Nanobody swaps against an ATP synthase epsilon subunit

The target is the ATP synthase F1 epsilon subunit from Youngiibacter: MKTFKLRIVTSRGRLVKTDVESFSGYTTEGSFQILPDHSPIIAILKDTDFTYSENGVKKSIRLEGGIMKFKENRLTITAARGAAV

The starting nanobody, numbered sequentially along its chain: QVQLQESGGGLVQAGGSLRLSCAASGNTSSILYMGWYRQAPGKEREFVAGITSGSTAVADSVKGRFTISRDNAKNTVYLQMNSLKPEDTAVYYCAAWPDGSDYLYWGQGTQVTVSS

Backbone model:
Amino acid sequence: MKTFKLRIVTSRGRLVKTDVESFSGYTTEGSFQILPDHSPIIAILKDTDFTYSENGVKKSIRLEGGIMKFKENRLTITAARGAAV
Amino acid sequence: QVQLQESGGGLVQAGGSLRLSCAASGNTSSILYMGWYRQAPGKEREFVAGITSGSTAVADSVKGRFTISRDNAKNTVYLQMNSLKPEDTAVYYCAAWPDGSDYLYWGQGTQVTVSS
Repeated sequence: MKTFKLRIVTSRGRLVKTDVESFSGYTTEGSFQILPDHSPIIAILKDTDFTYSENGVKKSIRLEGGIMKFKENRLTITAARGAAV
Repeated sequence: QVQLQESGGGLVQAGGSLRLSCAASGNTSSILYMGWYRQAPGKEREFVAGITSGSTAVADSVKGRFTISRDNAKNTVYLQMNSLKPEDTAVYYCAAWPDGSDYLYWGQGTQVTVSS
């Protein structure tokens, strides 16, 4: 099972810290999907829902004002606001 | 470590314009992202505009009125705010995300007040 580390932080603190198989949604440049060992990227996220898979279970999270950075098999997201959907 | 200094806030009448500046100092050679956020009294801090080397974005509530730009030589980001409304009244914060950090660095904020 291939995974990467996901960490989502907002102004109110950490929302998510777990291992996931995928993270998907939209940047200002279009749709995207992050899989394990993805190349490094930084991108500004759209204010929308994002989907990730944790142990084969799909989960969603609303993020607003988000920025993502993927490096060394770790996805870090900072956002102004966030909530589980 | 990065230090951020905002300037350009003030009092302006509705329909007016302001230009905010945020100068970064310290270890600035690898700042991946700079952005503007705002917080009105009793509200949560919200995203306004952001810039990376490859893209810019503005919040839907300010689209067409606010523009973000960056002068890499000066390590400075600007927010041009046109057609200001009383709803834009807030403390405006600059933020930066240097490479190697897991979190944003924040400035102290600058007050923008839009009178009707």

All structures and effects here are computed predictions, and none is measured.

Problem. With the starting nanobody as the template, what happens when CDR3 takes threonine in place of Asp99, phenylalanine in place of Asp102 and methionine in place of Leu104?

Solution. The candidate is predicted to bind far more weakly. Asp99 forms a salt bridge with the target's Lys71, and Asp102 with its Arg7 and Arg74. Their neutral replacements only graze the target, while methionine keeps leucine's contact with target Thr78. Lost charge pairing is the likely cause.

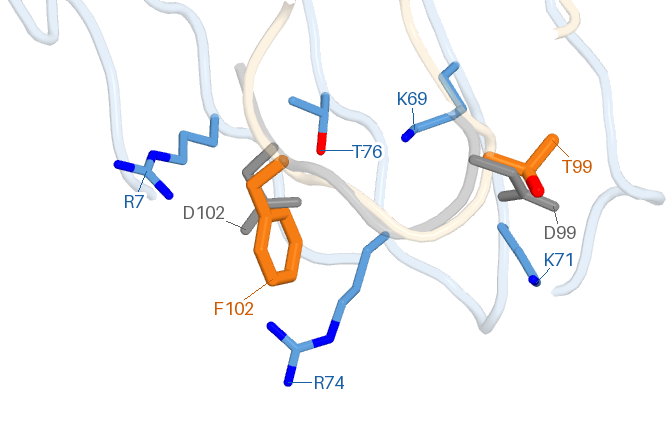
Phe102 and Thr99 (orange) replace the old side chains (gray), shown with target Arg7, Lys71 and Arg74 (blue). Only one of the repeated predictions is pictured each time, with dashes for its possible hydrogen bonds; the description keeps to bonds found in a majority of the models.

Problem. How does CDR2 fare with aspartate in place of Ser55 and leucine in place of Ala57?

Solution. A large loss is predicted. Leu57 keeps alanine's contact with target Ile44 and adds Thr28. Asp55 hydrogen-bonds to that threonine but sits near the target's Glu29, where repulsion may outweigh the new contacts.

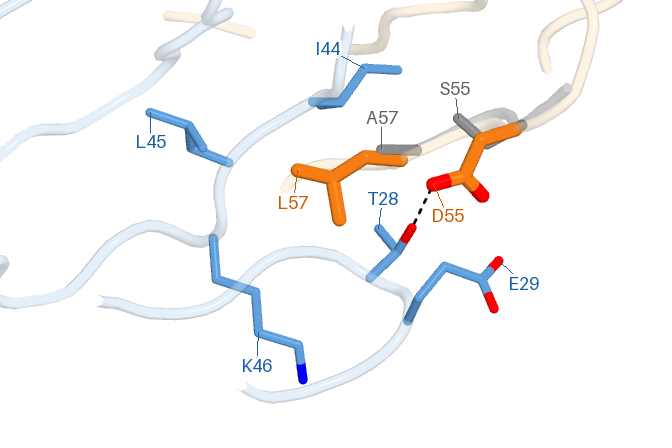
Asp55 and Leu57 with target Thr28, Glu29 and Ile44.

Problem. What about glycine in place of Ser55, valine in place of Pro98 and proline in place of Leu104?

Solution. These swaps are predicted to weaken binding greatly. Positions 55 and 98 lose their faint contacts, Pro104 hardly reaches target Thr78, and Asp102 loses its bridge to target Arg74. Moving a proline within CDR3 may distort the loop.

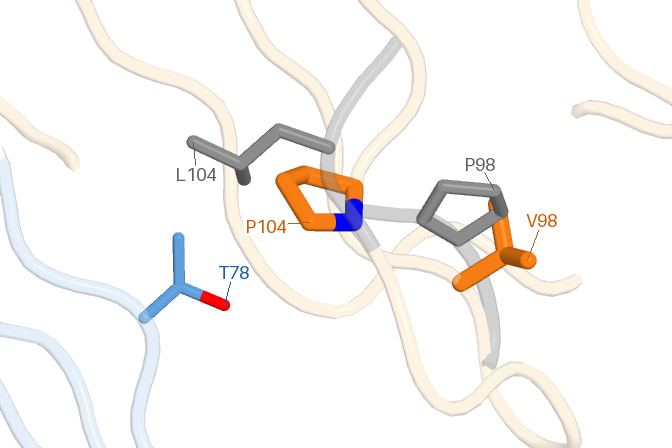
Pro104 and Val98 with target Thr78.

Problem. Can CDR2 take tryptophan in place of Gly50 and valine in place of Thr52?

Solution. The predicted loss is large, and the complex cannot be modelled reliably. In the template, Thr52 rests against target Ile44 and Gly50 lies close by. There may be no room for a tryptophan.

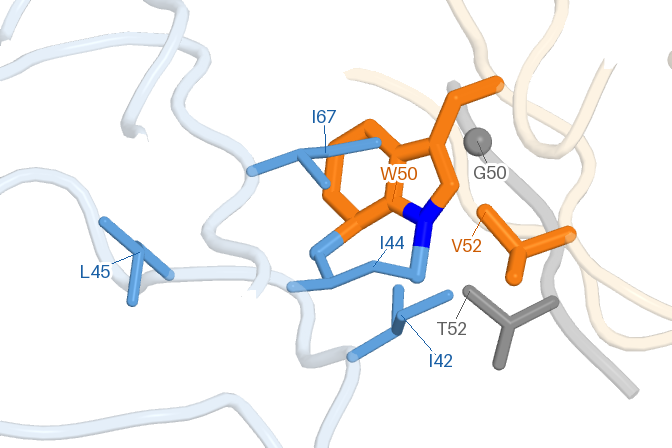
Trp50 and Val52 with target Ile42, Ile44 and Ile67.

Problem. What follows from phenylalanine in place of Ala57, tyrosine in place of Asp102 and serine in place of Leu104?

Solution. Binding is predicted to weaken sharply. Phe57 still meets target Ile44 and Ser104 hydrogen-bonds to target Thr78, but Tyr102 cannot keep aspartate's salt bridges. The nanobody also shifts, parting its framework Glu44 from target Arg12. The new hydrogen bonds apparently cannot compensate.

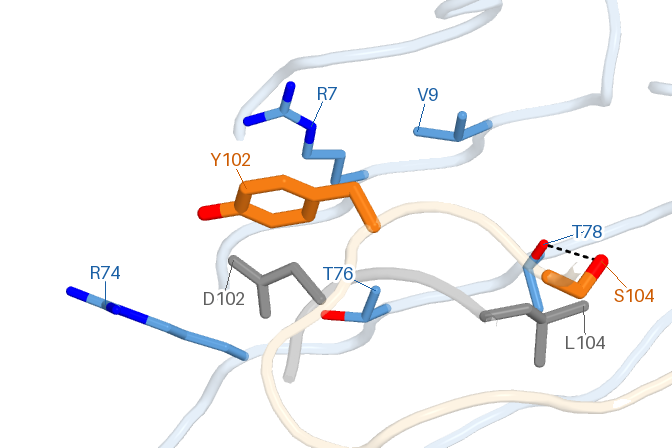
Tyr102 and Ser104 with target Arg7, Arg74 and Thr78.

Problem. What if CDR3 carries arginine in place of Trp97 and isoleucine in place of Asp99?

Solution. Predicted binding is far weaker, with no trustworthy arrangement of the two proteins. The template's Trp97 covers the target's Ile67, Met68, Lys69, Thr76 and Thr78. Adding a positive charge near Lys69 while removing Lys71's acidic partner plausibly suits this basic patch poorly.

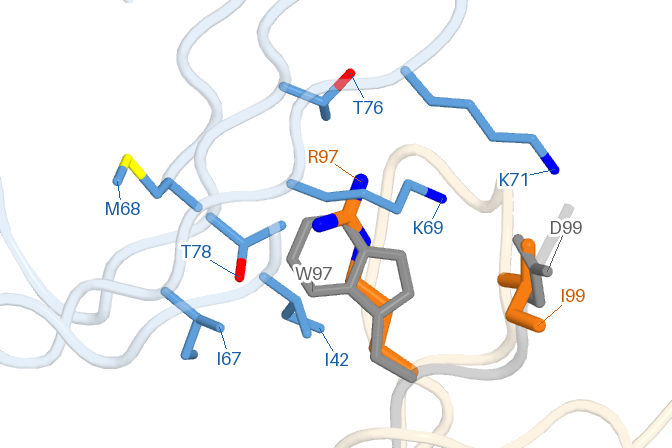
Arg97 and Ile99, laid onto the template's pose, with target Ile67, Lys69 and Lys71.

Problem. What comes of aspartate in place of Leu32 in CDR1, with proline in place of Gly100 in CDR3?

Solution. Predicted binding is about unchanged, and the template stays. Asp32 keeps leucine's contact with target Ile42 and forms a salt bridge with Lys69. Pro100 has no lasting contact, and neighbouring Ser101 loses its backbone hydrogen bond to that lysine. The effects may cancel.

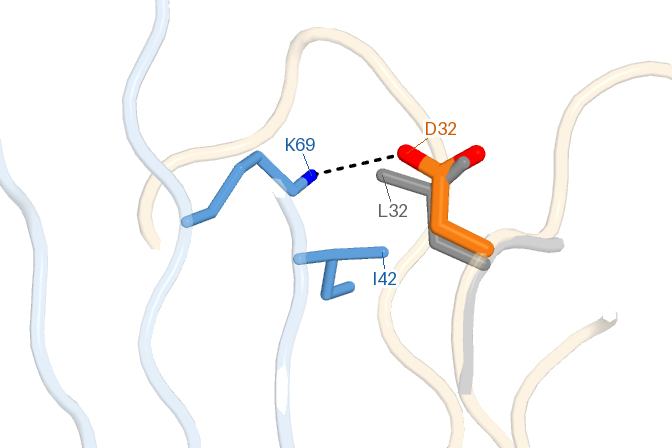
Asp32 with target Ile42 and Lys69.

Problem. How about phenylalanine in place of Leu32, tyrosine in place of Asp99 and asparagine in place of Asp102?

Solution. This candidate is predicted to bind more weakly. Both rings reach target Lys69, Tyr99 adds a backbone hydrogen bond to it, and Asn102 lies against target Arg7. Yet the aspartates' salt bridges are gone, suggesting that touching these basic residues is a poor substitute for matching their charge.

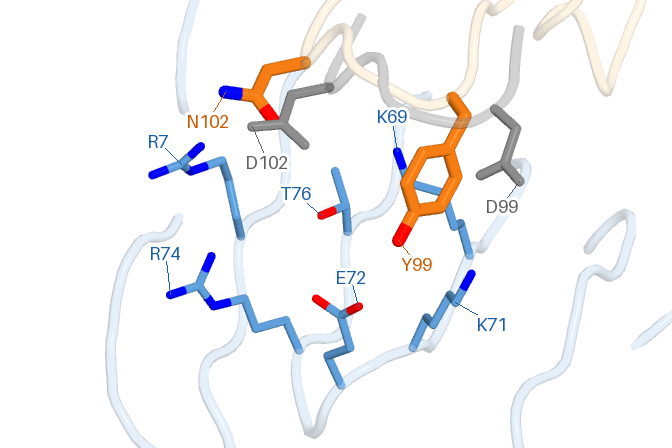
Tyr99 and Asn102 with target Arg7, Lys69, Lys71 and Arg74.

Problem. What do threonine in place of Ile51 in CDR2 and aspartate in place of Gly100 in CDR3 do?

Solution. They are predicted to strengthen binding, and the candidate becomes the template. Position 51 only brushes target Ile44 either way, and Asp100 has no stable contact. Asp99 gains a backbone hydrogen bond to target Lys69, while Trp97 leaves Met68. Any benefit seems indirect, perhaps through loop shape.

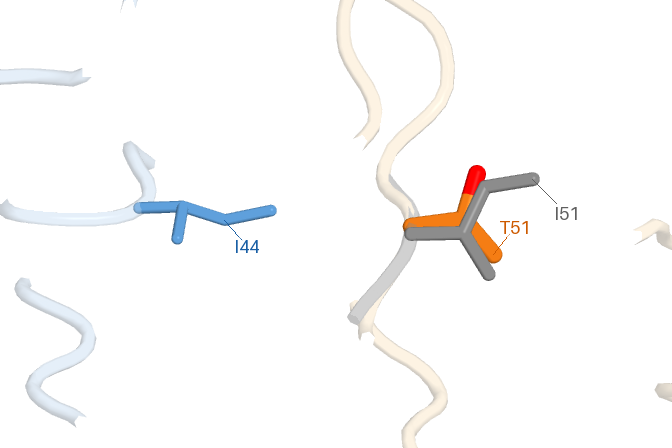
Thr51 with target Ile44.

Problem. How does this template respond to arginine in place of Gly54 and leucine in place of Trp97?

Solution. The result is a predicted gain, and both swaps are carried forward. Arg54 only skims target Glu29, though their charges are complementary. Leu97 keeps just Lys69 of tryptophan's partners, while Tyr37, Asp102 and Tyr103 gain contacts with target Ala80, Thr76 and Val9, respectively. A smaller residue may let its neighbours settle closer, but neither swap is tested alone.

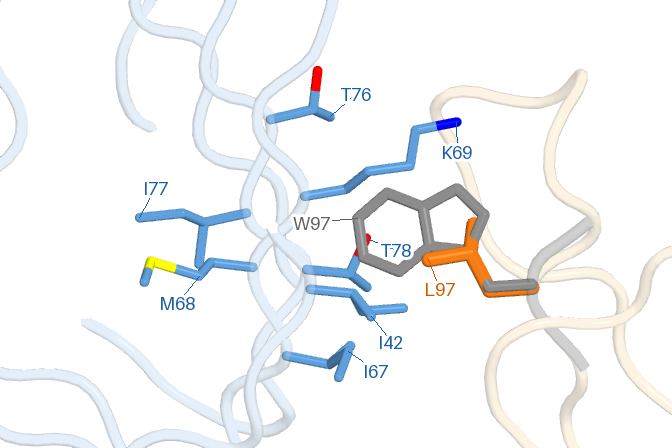
Leu97 with target Ile67, Lys69, Thr76 and Thr78.

Problem. What is the effect of tryptophan in place of Tyr33, serine in place of Thr56 and glycine in place of Leu104?

Solution. Much weaker binding is predicted. Trp33 meets target Ile44 and Ile67 as tyrosine does, and position 56 stays peripheral. Gly104 gives up most of the contact with target Thr78, and Leu97 and Asp102 lose packing too. Despite new hydrogen bonds elsewhere, CDR3 may be less well seated.

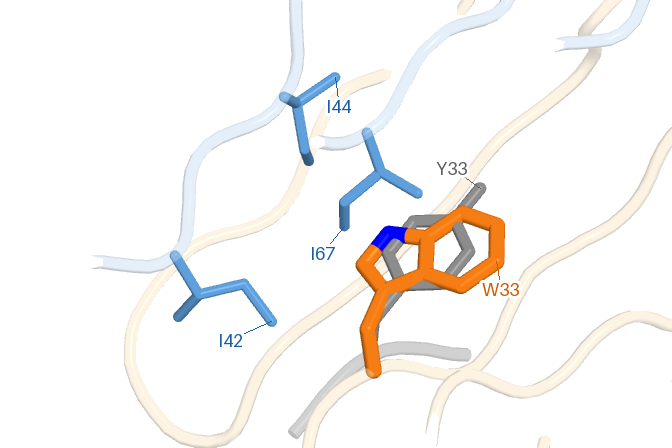
Trp33 with target Ile42, Ile44 and Ile67.

Problem. Is there room for phenylalanine in place of Leu32, histidine in place of Ser55 and tyrosine in place of Thr56?

Solution. The three rings bring a large predicted loss. Phe32 keeps target Ile42, His55 gains a hydrogen bond to target Glu29, and Tyr56 remains marginal. Leu97 leaves target Lys69, but the contacts hardly explain so big a drop.

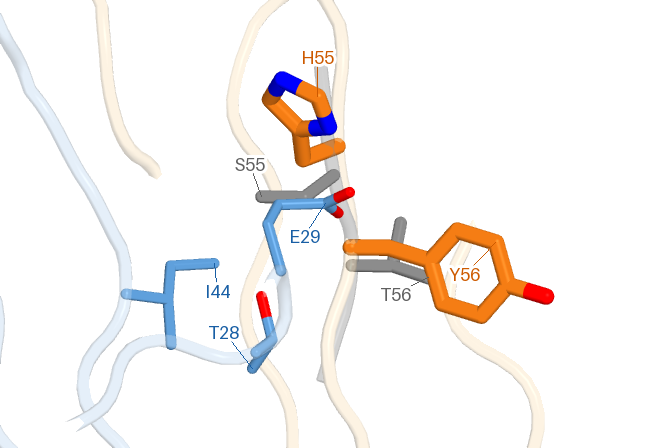
His55 and Tyr56 with target Thr28, Glu29 and Ile44.

Problem. What happens with proline in place of Arg54, serine in place of Asp99 and proline in place of Asp102?

Solution. The swaps are predicted to weaken binding. Pro54 loses touch with the target. Ser99 keeps the backbone bond to target Lys69, and Pro102 finds target Arg7, Val9 and Thr78, but the salt bridges to Lys71 and Arg74 vanish. Again, the missing charges probably matter.

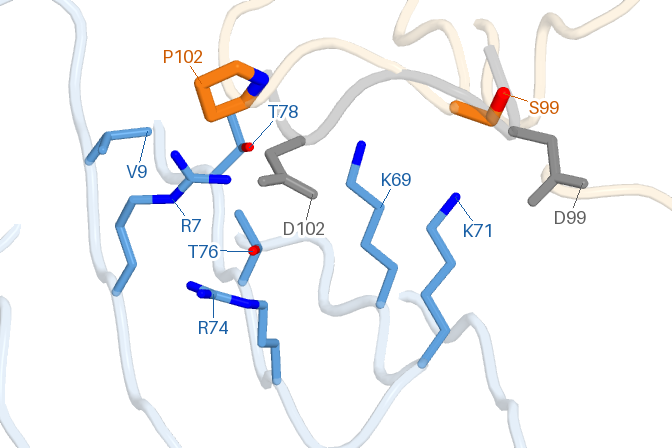
Pro102 and Ser99 with target Val9, Lys71, Arg74 and Thr78.

Problem. What of alanine in place of Thr52 and aspartate in place of Ser101?

Solution. A loss is predicted. Ala52 still meets target Ile44, Asp101 retains the backbone bond to target Lys69, and Asp102 even gains a salt bridge with that lysine. The contacts leave this outcome unexplained.

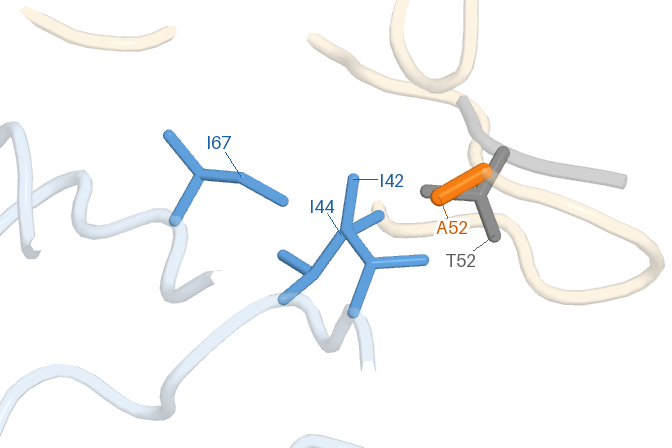
Ala52 with target Ile42, Ile44 and Ile67.

Problem. How do threonine in place of Gly50, alanine in place of Ser55 and arginine in place of Tyr103 fare?

Solution. Predicted binding weakens greatly. Thr50 moves into contact with target Ile44, and Ala55 touches little. Arg103 gives up tyrosine's packing against target Val9 and Thr76, and its charge may be unwelcome on this basic face.

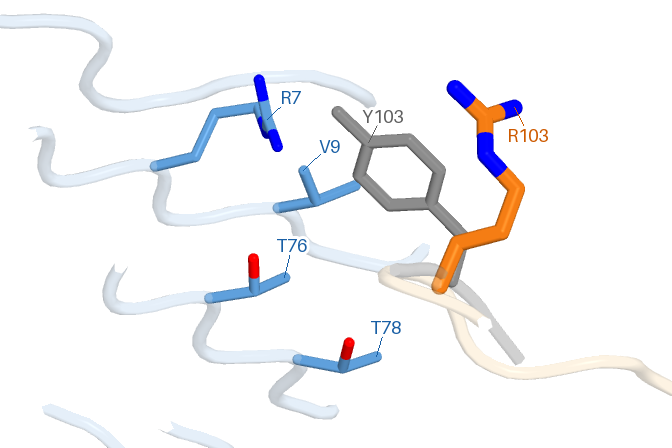
Arg103 with target Arg7, Val9, Thr76 and Thr78.

Problem. What results from valine in place of Leu32, aspartate in place of Ala57 and glycine in place of Leu97?

Solution. The candidate is predicted to bind much more weakly. Val32 keeps target Ile42, but Asp57 trades the nonpolar Ile44 for Thr28. Gly97 holds no lasting contact, and Tyr103 leaves target Val9. Packing thins under both CDR2 and CDR3, which probably accounts for the loss.

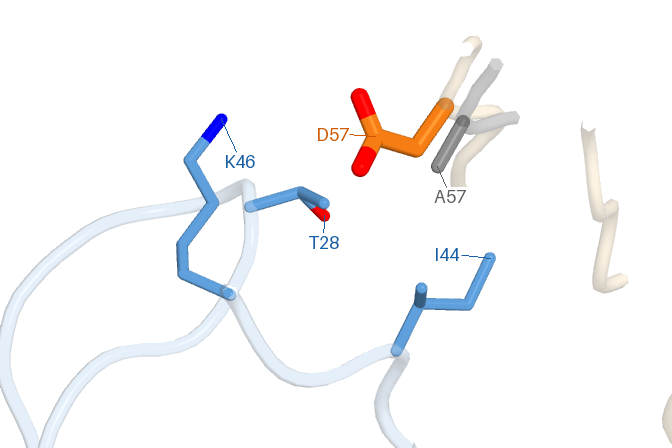
Asp57 with target Thr28, Ile44 and Lys46.

Problem. What about glutamate in place of Thr52 and phenylalanine in place of Leu104?

Solution. A large predicted loss follows. Both larger residues reach further, Glu52 adding target Ile42 and Phe104 adding target Ile67. However, a charge against isoleucines is likely costly, and the nanobody's Glu44 and Leu97 lose their respective partners, Arg12 and Lys69.

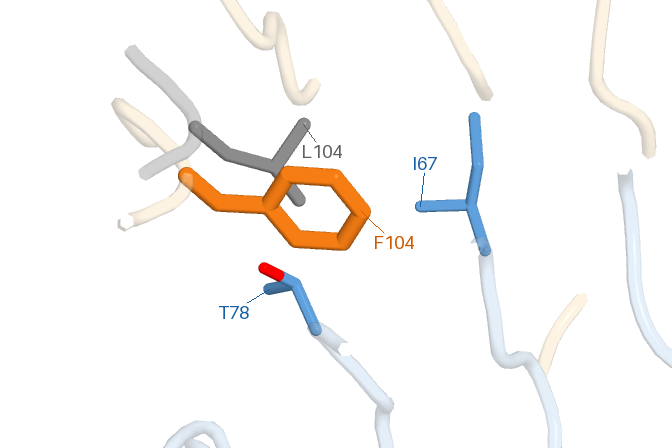
Phe104 with target Ile67 and Thr78.

Problem. What comes of valine in place of Met34, isoleucine in place of Thr51 and valine in place of Ser55?

Solution. This candidate is predicted to bind more tightly and becomes the template. Position 34 has no direct contact, and the restored Ile51 only brushes target Ile44, so the earlier threonine is dispensable here. Val55 nestles against target Glu29, which serine scarcely reaches. Pro98 gains a backbone bond to target Lys69, while Tyr37 leaves Ala80. The new contacts may help, though no swap is isolated.

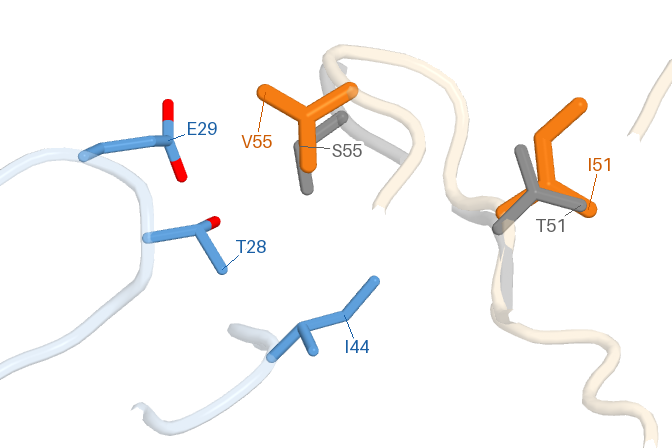
Val55 and Ile51 with target Thr28, Glu29 and Ile44.

Problem. What happens with alanine in place of Gly50, phenylalanine in place of Arg54 and phenylalanine in place of Leu97?

Solution. Binding is predicted to weaken greatly. In this template, Arg54 forms a salt bridge with target Glu29 and a hydrogen bond to the backbone of Ile42, and Phe54 loses both. Ala50 changes little at the interface, while Phe97 adds target Ile67 and Thr76. The lost arginine is the likeliest cause.

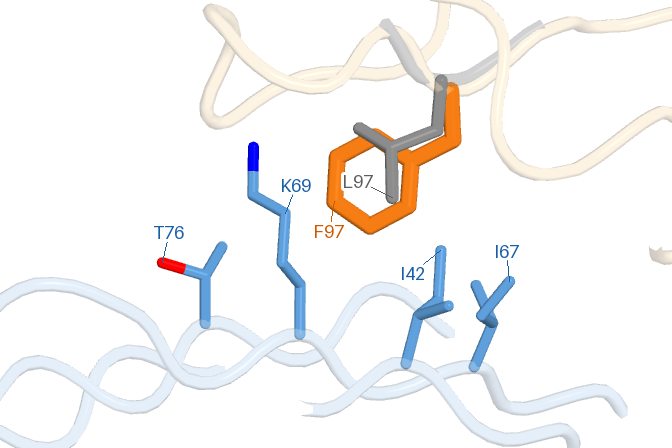
Phe97 with target Ile67, Lys69 and Thr76.

The best design is the last template, carrying Val34, Arg54, Val55, Leu97 and Asp100. Its interface is confidently modelled, and it is predicted to bind far more tightly than the start: QVQLQESGGGLVQAGGSLRLSCAASGNTSSILYVGWYRQAPGKEREFVAGITSRVTAVADSVKGRFTISRDNAKNTVYLQMNSLKPEDTAVYYCAALPDDSDYLYWGQGTQVTVSS

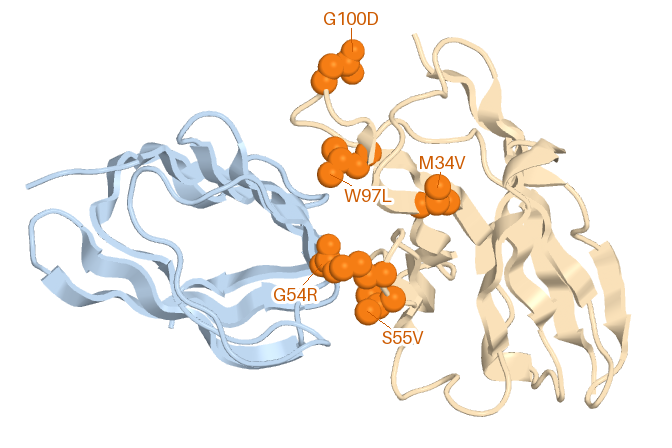
The final complex, with the target pale blue, the nanobody pale orange and side chains that differ from the start as orange spheres.

What does this target want? The predictions favor uncharged packing over its Ile42, Ile44 and Ile67, supplied by the nanobody's Leu32, Tyr33, Thr52 and Ala57. They favor a positive side chain at 54 and a compact nonpolar one at 55, both facing target Glu29. In CDR3, they favor leucines at 97 and 104, against target Lys69 and Thr78, with backbone bonds from 98, 99 and 101 to that lysine. Asp99 pairs with target Lys71, and Asp102 seems worth keeping even though it ends up against Thr76 without its original salt bridges. In the framework, Glu44 pairs with target Arg12 and Phe47 rests against Gly65.

The predictions disfavor removing those CDR3 aspartates, putting acids near the target's Glu29 or Ile44, adding positive charge to CDR3, and replacing Gly50 or Leu104. Because the swaps come in groups, these preferences are inferences, and extra contacts alone often fail to bring a predicted gain.